Our target is a DUF1330 domain-containing protein from bacteria, and DUF stands for "domain of unknown function". The chain we work with may be just one domain of the full protein.

Target sequence: MSNAYVIGHITVKDADKWSQYREQVPATLEPWGAELLLRANLARVLDGTHAHTDTVVIRFPDLAAANGWHESAAYQALIPLRQSAADIDLLIFQE

The site is built mostly from two helical stretches. One contributes Q20, Q24, A27 and T28. The other runs from A73 to Q83, with S72 in a loop just before it. Look at the chemistry: small alanines, a few greasy side chains such as L78, P80 and L81, and glutamines that can hydrogen-bond. It is largely uncharged, though E23 sits close by.

The binder is a nanobody, a single antibody domain with three variable loops, CDR1 to CDR3, on a framework. I number it sequentially along the chain, not by an antibody scheme.

Starting binder: QVQLQESGGGLVQAGGSLRLSCAASGNISSNYIMGWYRQAPGKEREFVAAIFGSGFTTYADSVKGRFTISRDNAKNTVYLQMNSLKPEDTAVYYCASLLDDYWGQGTQVTVSS

Backbone model:
């Protein structure tokens, strides 16, 4: 079984709404065995191009859990708030 | 296991109000997230409103400002206050426990013009 990782690259548009969104996400993760590994700001682009300023990494026990979380009614209910709060590239990677 | 029972649906004239109730029974997580969805004939079920364990509420754009979701934890009951009802609000309304994916049987709301 291979871990899966949800990686979000984020440019915040509305700091208050982004804070609201972040406060609700942990409750949506609870049934899926998820673990926040990283929340960081972009310090420098070493090579290539990258448009976003913030990155989060969330580990899931497998791909089914990561997909299940994203598709869940609980997370989907937050997407309108997320969209008003930030531009995001939200990606799943699998080991 | 959670069981959900909706009530309060009915026929109402446009501009009127209704209050839906959803009584939950069984084990409920302290971080539970409850929601209302609706389905009109020939359409997909659509999100209406949700309330999180924190008290945070969110709404579909089509109902924002007219509908209010609330919760009475002592009664394990979630409410949807629906004001300024329009014919396009006509649907079967479903209560759901969003973390556990449990759904009620639905209650019919019909708004006449």
């Amino acid at each position: 079984m291979s871990n899966a990782y949800v990686i979000g690259h984020i440019t915040v548009k509305d700091a208050d709404k982004w804070s609201q969104y972040r406060e609700q996400v942990p409750a949506t993760l609870e049934p899926w065995g998820a673990e926040l590994l990283l929340r960081a700001n972009l310090a420098r682009v070493l090579d290539g191009t990258h448009a976003h300023t913030d990155t989060v990494v969330i580990r899931f026990p497998d791909l089914a859990a990561a997909n299940g979380w994203h598709e869940s009614a609980a997370y989907q209910a937050l997407i309108p708030l997320r969209q008003s709060a930030a531009d995001i590239d939200l990606l799943i990677f699998q080991e | 296991q959670v069981q959900l029972q909706e009530s309060g649906g009915g026929l109402v004239q446009a501009g009127g109000s209704l209050r839906l109730s959803c009584a939950a029974s069984g084990n409920i997580s302290s971080n539970y997230i409850m929601g209302w969805y609706r389905q009109a004939p020939g359409k997909e079920r659509e999100f209406v409103a949700a309330i999180f364990g924190s008290g945070f509420t969110t709404y579909a754009d089509s109902v924002k400002g007219r509908f209010t979701i609330s919760r009475d934890n002592a009664k394990n009951t979630v409410y949807l206050q629906m004001n300024s009802l329009k014919p396009e609000d006509t649907a079967v309304y479903y209560c759901a426990s969003l973390l556990d994916d449990y759904w009620g049987q639905g209650t019919q709301v019909t708004v006449s013009s």

In the starting model, CDR2 does much of the work. F52 and F56 both lie against Q24 and L78 of the target, and F56 also reaches L81. S54 hydrogen-bonds to Q24, and T58 rests on A77. From CDR3, L98 covers A73 and A74 while L99 meets P31. The framework residue F47 adds a contact with A77.

A word on evidence: these structures are computed, and so are the outcomes, which come from comparing a structure prediction model's scores for the interfaces. Nothing has been measured, so real binding remains unknown.

The first variant carries T to I at position 57, in CDR2. In this binder, the mutation is predicted to boost binding, and it enters the working design. Yet neither T57 nor I57 makes a lasting contact with the target. The differences appear elsewhere: Y37 of the binder now touches A73 and hydrogen-bonds to its backbone, and F47 reaches P80, while F56 lets go of L78. Those new framework contacts may account for the gain, but the contacts don't show how residue 57 would bring them about.

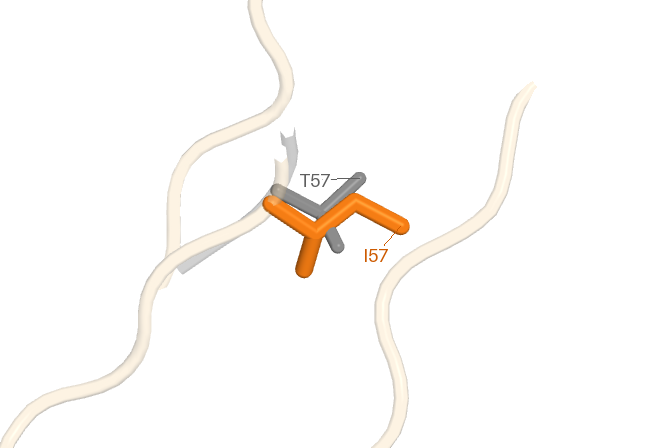
T57I in close-up, with the old side chain in gray and the new one in orange; target residues are colored blue in these views, but none is close enough to be drawn here. Throughout, dashed lines are the polar contacts of just the one model drawn; some don't hold up in repeat predictions, and the text doesn't count them.

Next comes S to V at position 54, also in CDR2. For the S54V variant, the predicted strength of binding shrinks by a wide margin, so the working design keeps its serine. S54 hydrogen-bonds to Q24 of the target; V54 only grazes that residue. Valine's side chain has no polar group, so the likely cost is a glutamine left without its partner. The model also loses Y37's contacts with A73 and F47's with P80, although F56 regains L78.

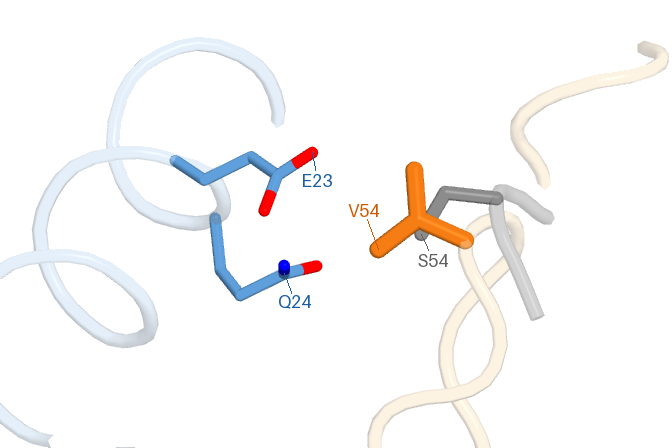
S54V in close-up, with target residues E23 and Q24.

Now three mutations at once, all in CDR2: F to W at position 52, T to F at position 58, and Y to I at position 59. The binder with all three is predicted to underperform the working design by far, and none of them is kept. Beforehand, F52 lies against Q24 and L78, T58 sits on A77, and Y59 just brushes P80. Afterwards, the model can't place the binder with confidence, so there are no new contacts worth reading. Nor can we say which mutation is responsible.

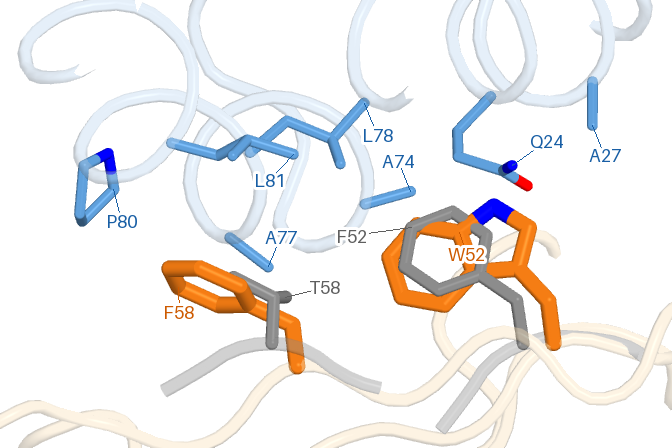
F52W and T58F in close-up, with target residues including Q24, A77, L78 and L81.

Another triple: F to Y at position 52 and T to W at position 58 in CDR2, plus L to W at position 99 in CDR3. Introduce these together and what you get is a large predicted decline in binding, so the working design stands. The contacts at stake are F52's with Q24 and L78, T58's with A77, and L99's with P31. Again the model offers no trustworthy placement. Two of the changes swap a smaller side chain for bulky tryptophan, which could be hard to fit, but the trial doesn't separate them.

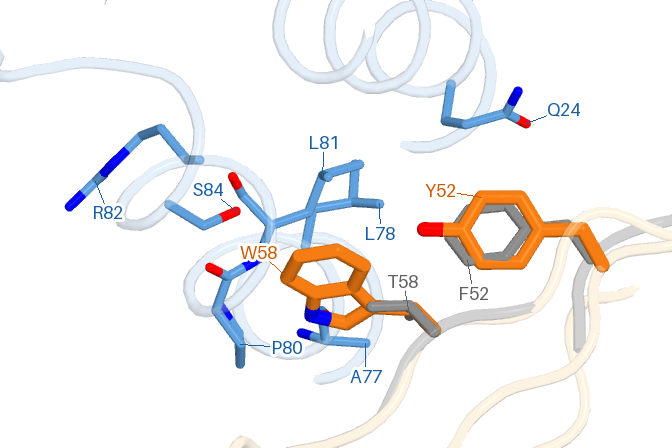
F52Y and T58W laid onto the earlier design's pose, with target residues including Q24, A77, L78 and L81.

Position 52 again, this time alone: F to L. In this binder, that mutation is predicted to reduce binding, and F52 stays. L52 is hardly idle. It touches A77, L78 and L81, but it gives up Q24, and the whole pose shifts. I33 gains L78, the backbone of G53 hydrogen-bonds to Q24, and S54 finds a hydrogen bond to Q20. Against that, Y37 loses its contacts with A73, and F47 loses A77. Leucine is greasy but lacks phenylalanine's flat aromatic ring, and that may be what the glutamine side misses.

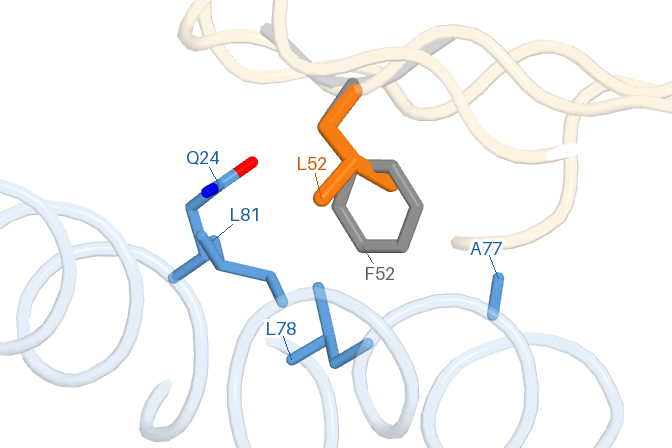
F52L in close-up, with the old binder laid onto the new pose and target residues Q24, A77, L78 and L81.

The following variant has A to G at position 50, at the CDR2 end nearest the framework. For the A50G variant, the predicted strength of binding shrinks greatly, and the alanine remains. A50 makes only a glancing contact with A77 of the target, and G50 makes none. That seems a small loss for so large an effect. Glycine also loosens the backbone, which might disturb the loop, but the contacts themselves don't settle it.

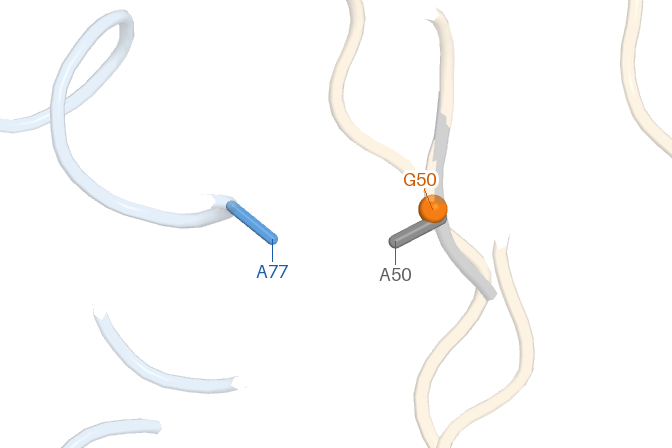
A50G in close-up, with target residue A77.

Back to position 52, with F to W on its own. The binder with W52 is predicted to outbind the working design, and so W52 becomes part of it. F52 lies against Q24 and L78. W52 keeps both contacts and adds a hydrogen bond to Q24, while S54 gives up its own bond to that glutamine. The likely advantage is that tryptophan combines a broad aromatic surface with a polar group that phenylalanine lacks. Notice what this says about the earlier triple containing F52W: its failure can't be pinned on W52 alone. It must involve T58F, Y59I or the combination.

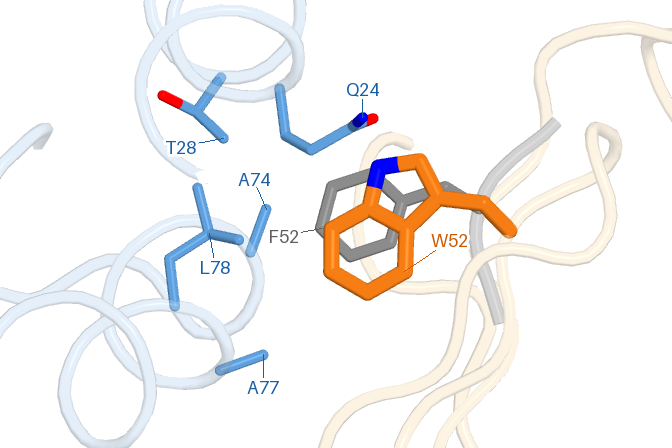
F52W in close-up, with target residues Q24, T28, A74, A77 and L78.

Over to CDR3, and L to M at position 99. Introduce M99 and what you get is a predicted decline in binding, so L99 stays. In the working design, L99 rests on A27 of the target. M99 holds that contact and picks up P31 as well. So here is a variant with an extra contact and a poorer prediction. Methionine's longer, more flexible chain may cost more to hold in place, but the contacts alone don't explain the result.

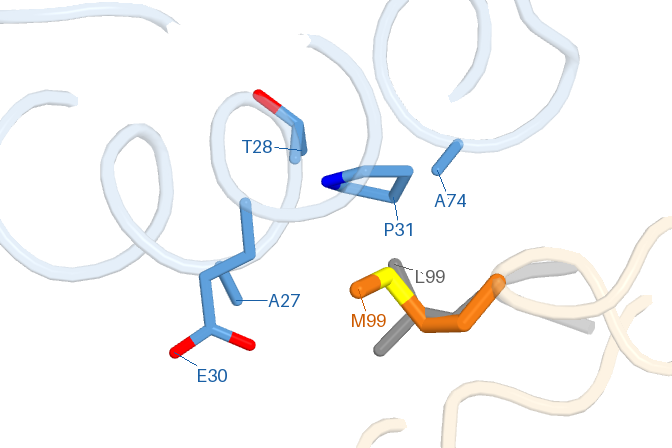
L99M in close-up, with target residues A27, T28, E30, P31 and A74.

Three CDR2 mutations arrive together next: W to V at position 52, F to T at position 56, and Y to E at position 59. In this binder, the set is predicted to reduce binding severely, and the working design is unchanged. Before the change, W52 bonds to Q24 and lies against Q24 and L78, F56 covers Q20, Q24 and L81, and Y59 skims P80. Afterwards, the model has no reliable pose to show. The set removes three aromatic side chains and adds a negative charge. Losing that much aromatic surface could well hurt, but no single mutation can be blamed.

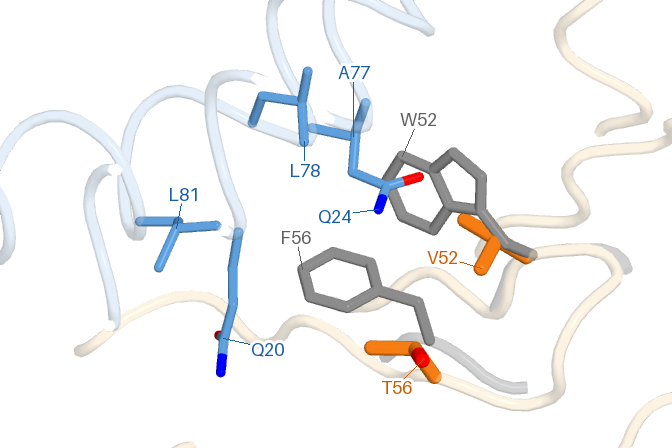
W52V and F56T laid onto the earlier design's pose, with target residues Q20, Q24, A77, L78 and L81.

Another set of three: I to L at position 28 in CDR1, with G to A at position 53 and F to L at position 56 in CDR2. For this variant, the predicted strength of binding grows, and all three mutations join the working design. Positions 28 and 53 have no lasting contact with the target before or after. F56 touches Q20, Q24 and L81; L56 keeps Q24 and L81 but drops Q20. Meanwhile W52 gains A77. A leaner side chain at 56 may let its neighbor settle better, though the three mutations were never separated, so the credit stays shared.

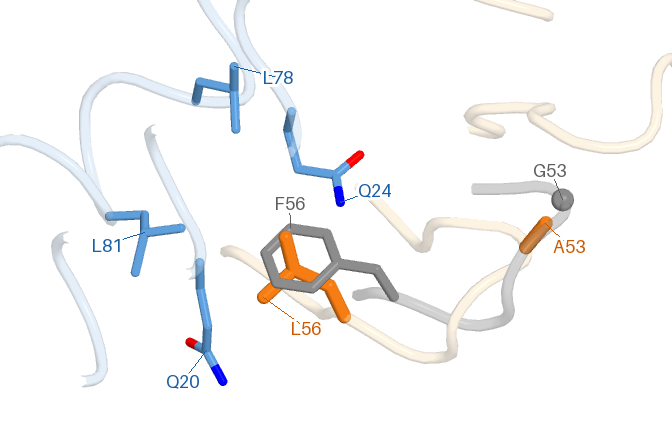
G53A and F56L in close-up, with target residues Q20, Q24, L78 and L81.

Now L to R at position 56. The binder with R56 is predicted to underperform the working design by far, so L56 remains. On paper, R56 looks busy: it hydrogen-bonds to Q20, touches Q20 and Q24, and forms a salt bridge with E23 of the target. What disappears is L56's contact with L81. The probable lesson is that a charged side chain is a poor replacement for a greasy one here, even when it finds an opposite charge.

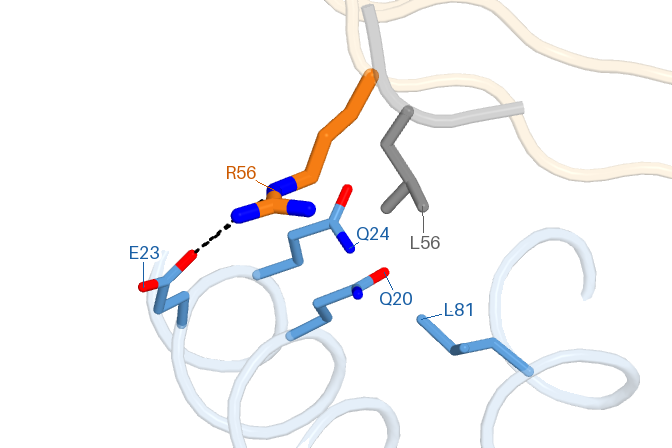
L56R in close-up, with target residues Q20, E23, Q24 and L81.

Three more in CDR2: W to F at position 52, S to D at position 54, and T to N at position 58. Introduce them together and what you get is a predicted decline in binding, and the working design keeps its W, S and T. F52 retains Q24 and L78 but loses tryptophan's hydrogen bond to Q24 and its contact with A77. D54 hydrogen-bonds to Q24, where S54 had only brushed it. N58 bonds to the backbone of both A77 and L81, where T58 bonds to A77's alone, and also touches P80 and L81. L99 gains T28. So there are real gains, but D54 also brings a negative charge close to E23, and that repulsion is one plausible cost. The trial can't assign the loss to any one mutation.

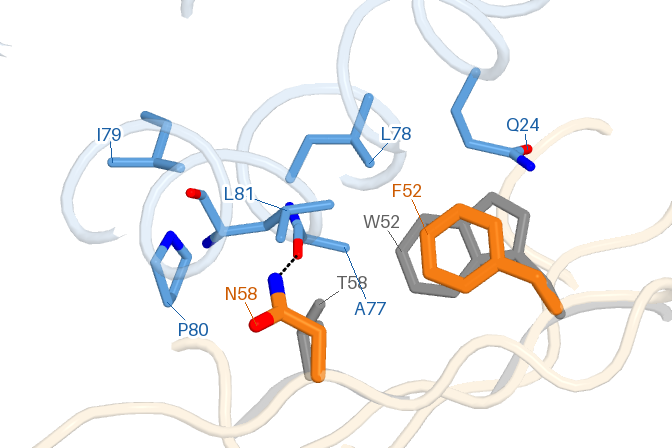
W52F and T58N in close-up, with target residues including Q24, A77, L78, P80 and L81.

We move to position 98 in CDR3, with L to F. In this binder, that mutation is predicted to reduce binding, so L98 is retained. L98 covers A73 and A74 of the target; F98 covers both and adds A77. More contact, then, but no benefit. The bulkier ring may simply fit less comfortably against these small alanines.

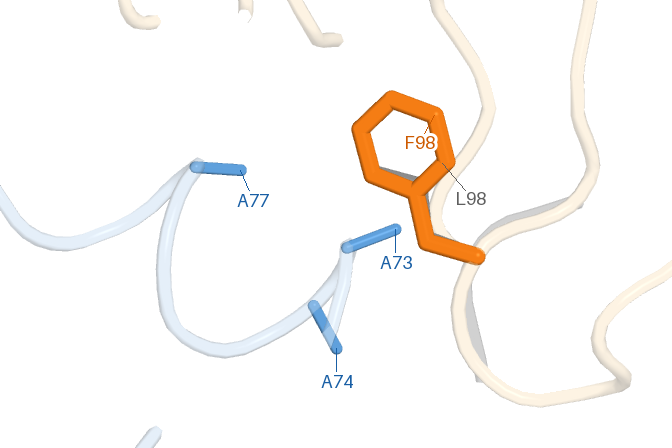
L98F in close-up, with target residues A73, A74 and A77.

Same position, L to I. For the L98I variant, the predicted strength of binding shrinks markedly, and L98 holds its place. I98 touches A73 and A74, exactly as L98 does. The two side chains are equally greasy and contain the same atoms, differing only in where they branch. Shape may matter, but the listed contacts give no explanation.

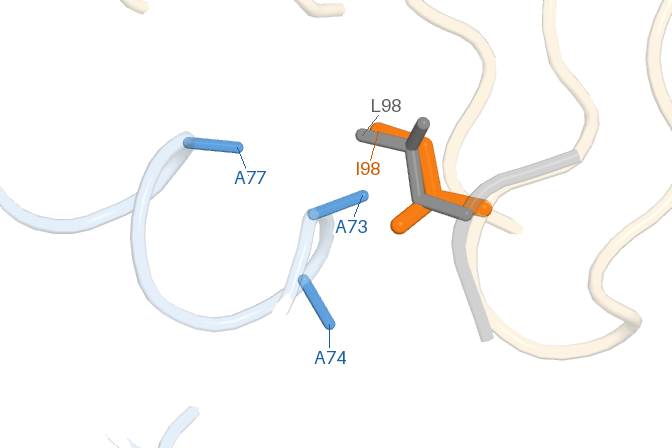
L98I in close-up, with target residues A73, A74 and A77.

Position 98 once more, L to Y. The binder with Y98 is predicted to underperform the working design by far, and the leucine stays. L98's contacts with A73 and A74 have no dependable counterpart, because the model can't settle on a pose. Tyrosine is both bulkier and more polar than leucine, and either property could be unwelcome against alanines.

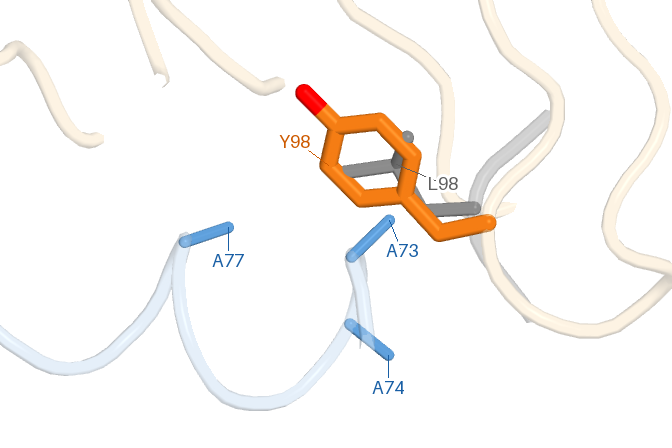
L98Y in close-up, with target residues A73, A74 and A77.

And L to P at position 98. Introduce P98 and what you get is essentially no predicted shift in binding, so the working design keeps L98. P98 still touches A73 and A74. Around it, L56 gains Q20, T58 gains L81 and L99 gains A74, while W52 loses both its hydrogen bond to Q24 and its contact with A77. Those gains and losses may roughly cancel.

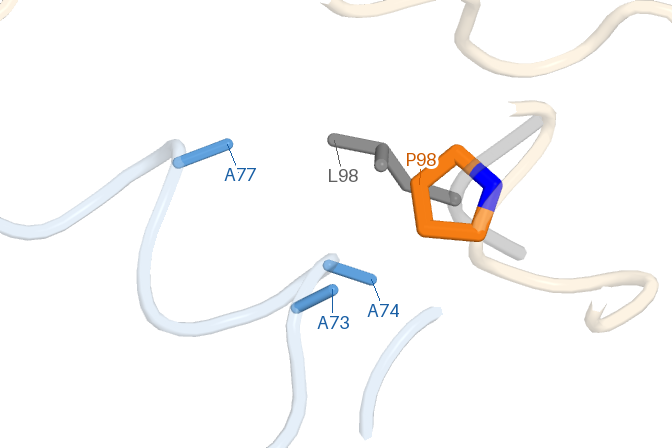
L98P in close-up, with target residues A73, A74 and A77.

That leaves the working design as the overall best. It carries I28L, F52W, G53A, F56L and T57I, and it is predicted to bind far better than the starting binder.

Final binder: QVQLQESGGGLVQAGGSLRLSCAASGNLSSNYIMGWYRQAPGKEREFVAAIWASGLITYADSVKGRFTISRDNAKNTVYLQMNSLKPEDTAVYYCASLLDDYWGQGTQVTVSS

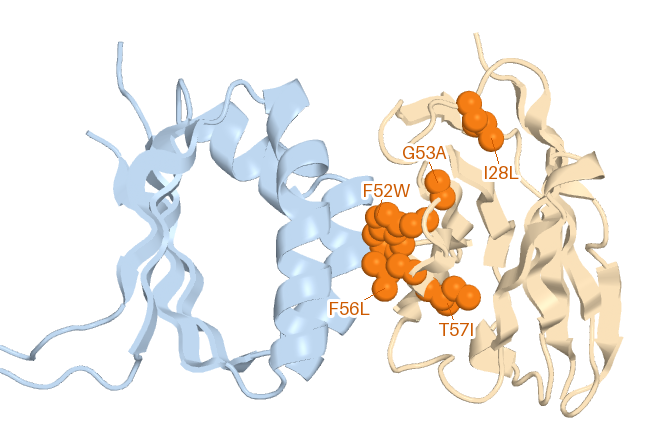
The whole final complex, with the target in pale blue, the binder in pale orange, and the side chains that differ from the start shown as orange spheres.

So what does this target want from a binder, as far as the predictions go? At position 52, they favor a large aromatic that can also hydrogen-bond: W beats F, and F beats L, each tested alone. It sits over Q24, A77 and L78. At position 56, they favor a greasy side chain against Q24 and L81. Arginine alone does badly there, while leucine's success came in company. At 58, threonine bonds to the backbone of A77; F, W and N all appear in losing sets, so keeping T is sensible but not proven.

At 98, leucine suits A73 and A74. Proline does about as well, and F, I and Y do worse, so greasiness alone isn't enough. At 99, leucine against A27 is preferred to methionine. Y37, F47 and W103 add framework contacts around A73, A77 and P80, and since none was varied, the cautious course is to leave them alone.

As for what to avoid, the predictions speak against glycine at 50 and against valine at 54, although S54 was tested before W52 took over the bond to Q24. Be wary, too, of negative charge near E23, where the evidence is only suggestive. And don't just count contacts: M99, F98 and R56 all find new partners on the target, and all are predicted to bind less well.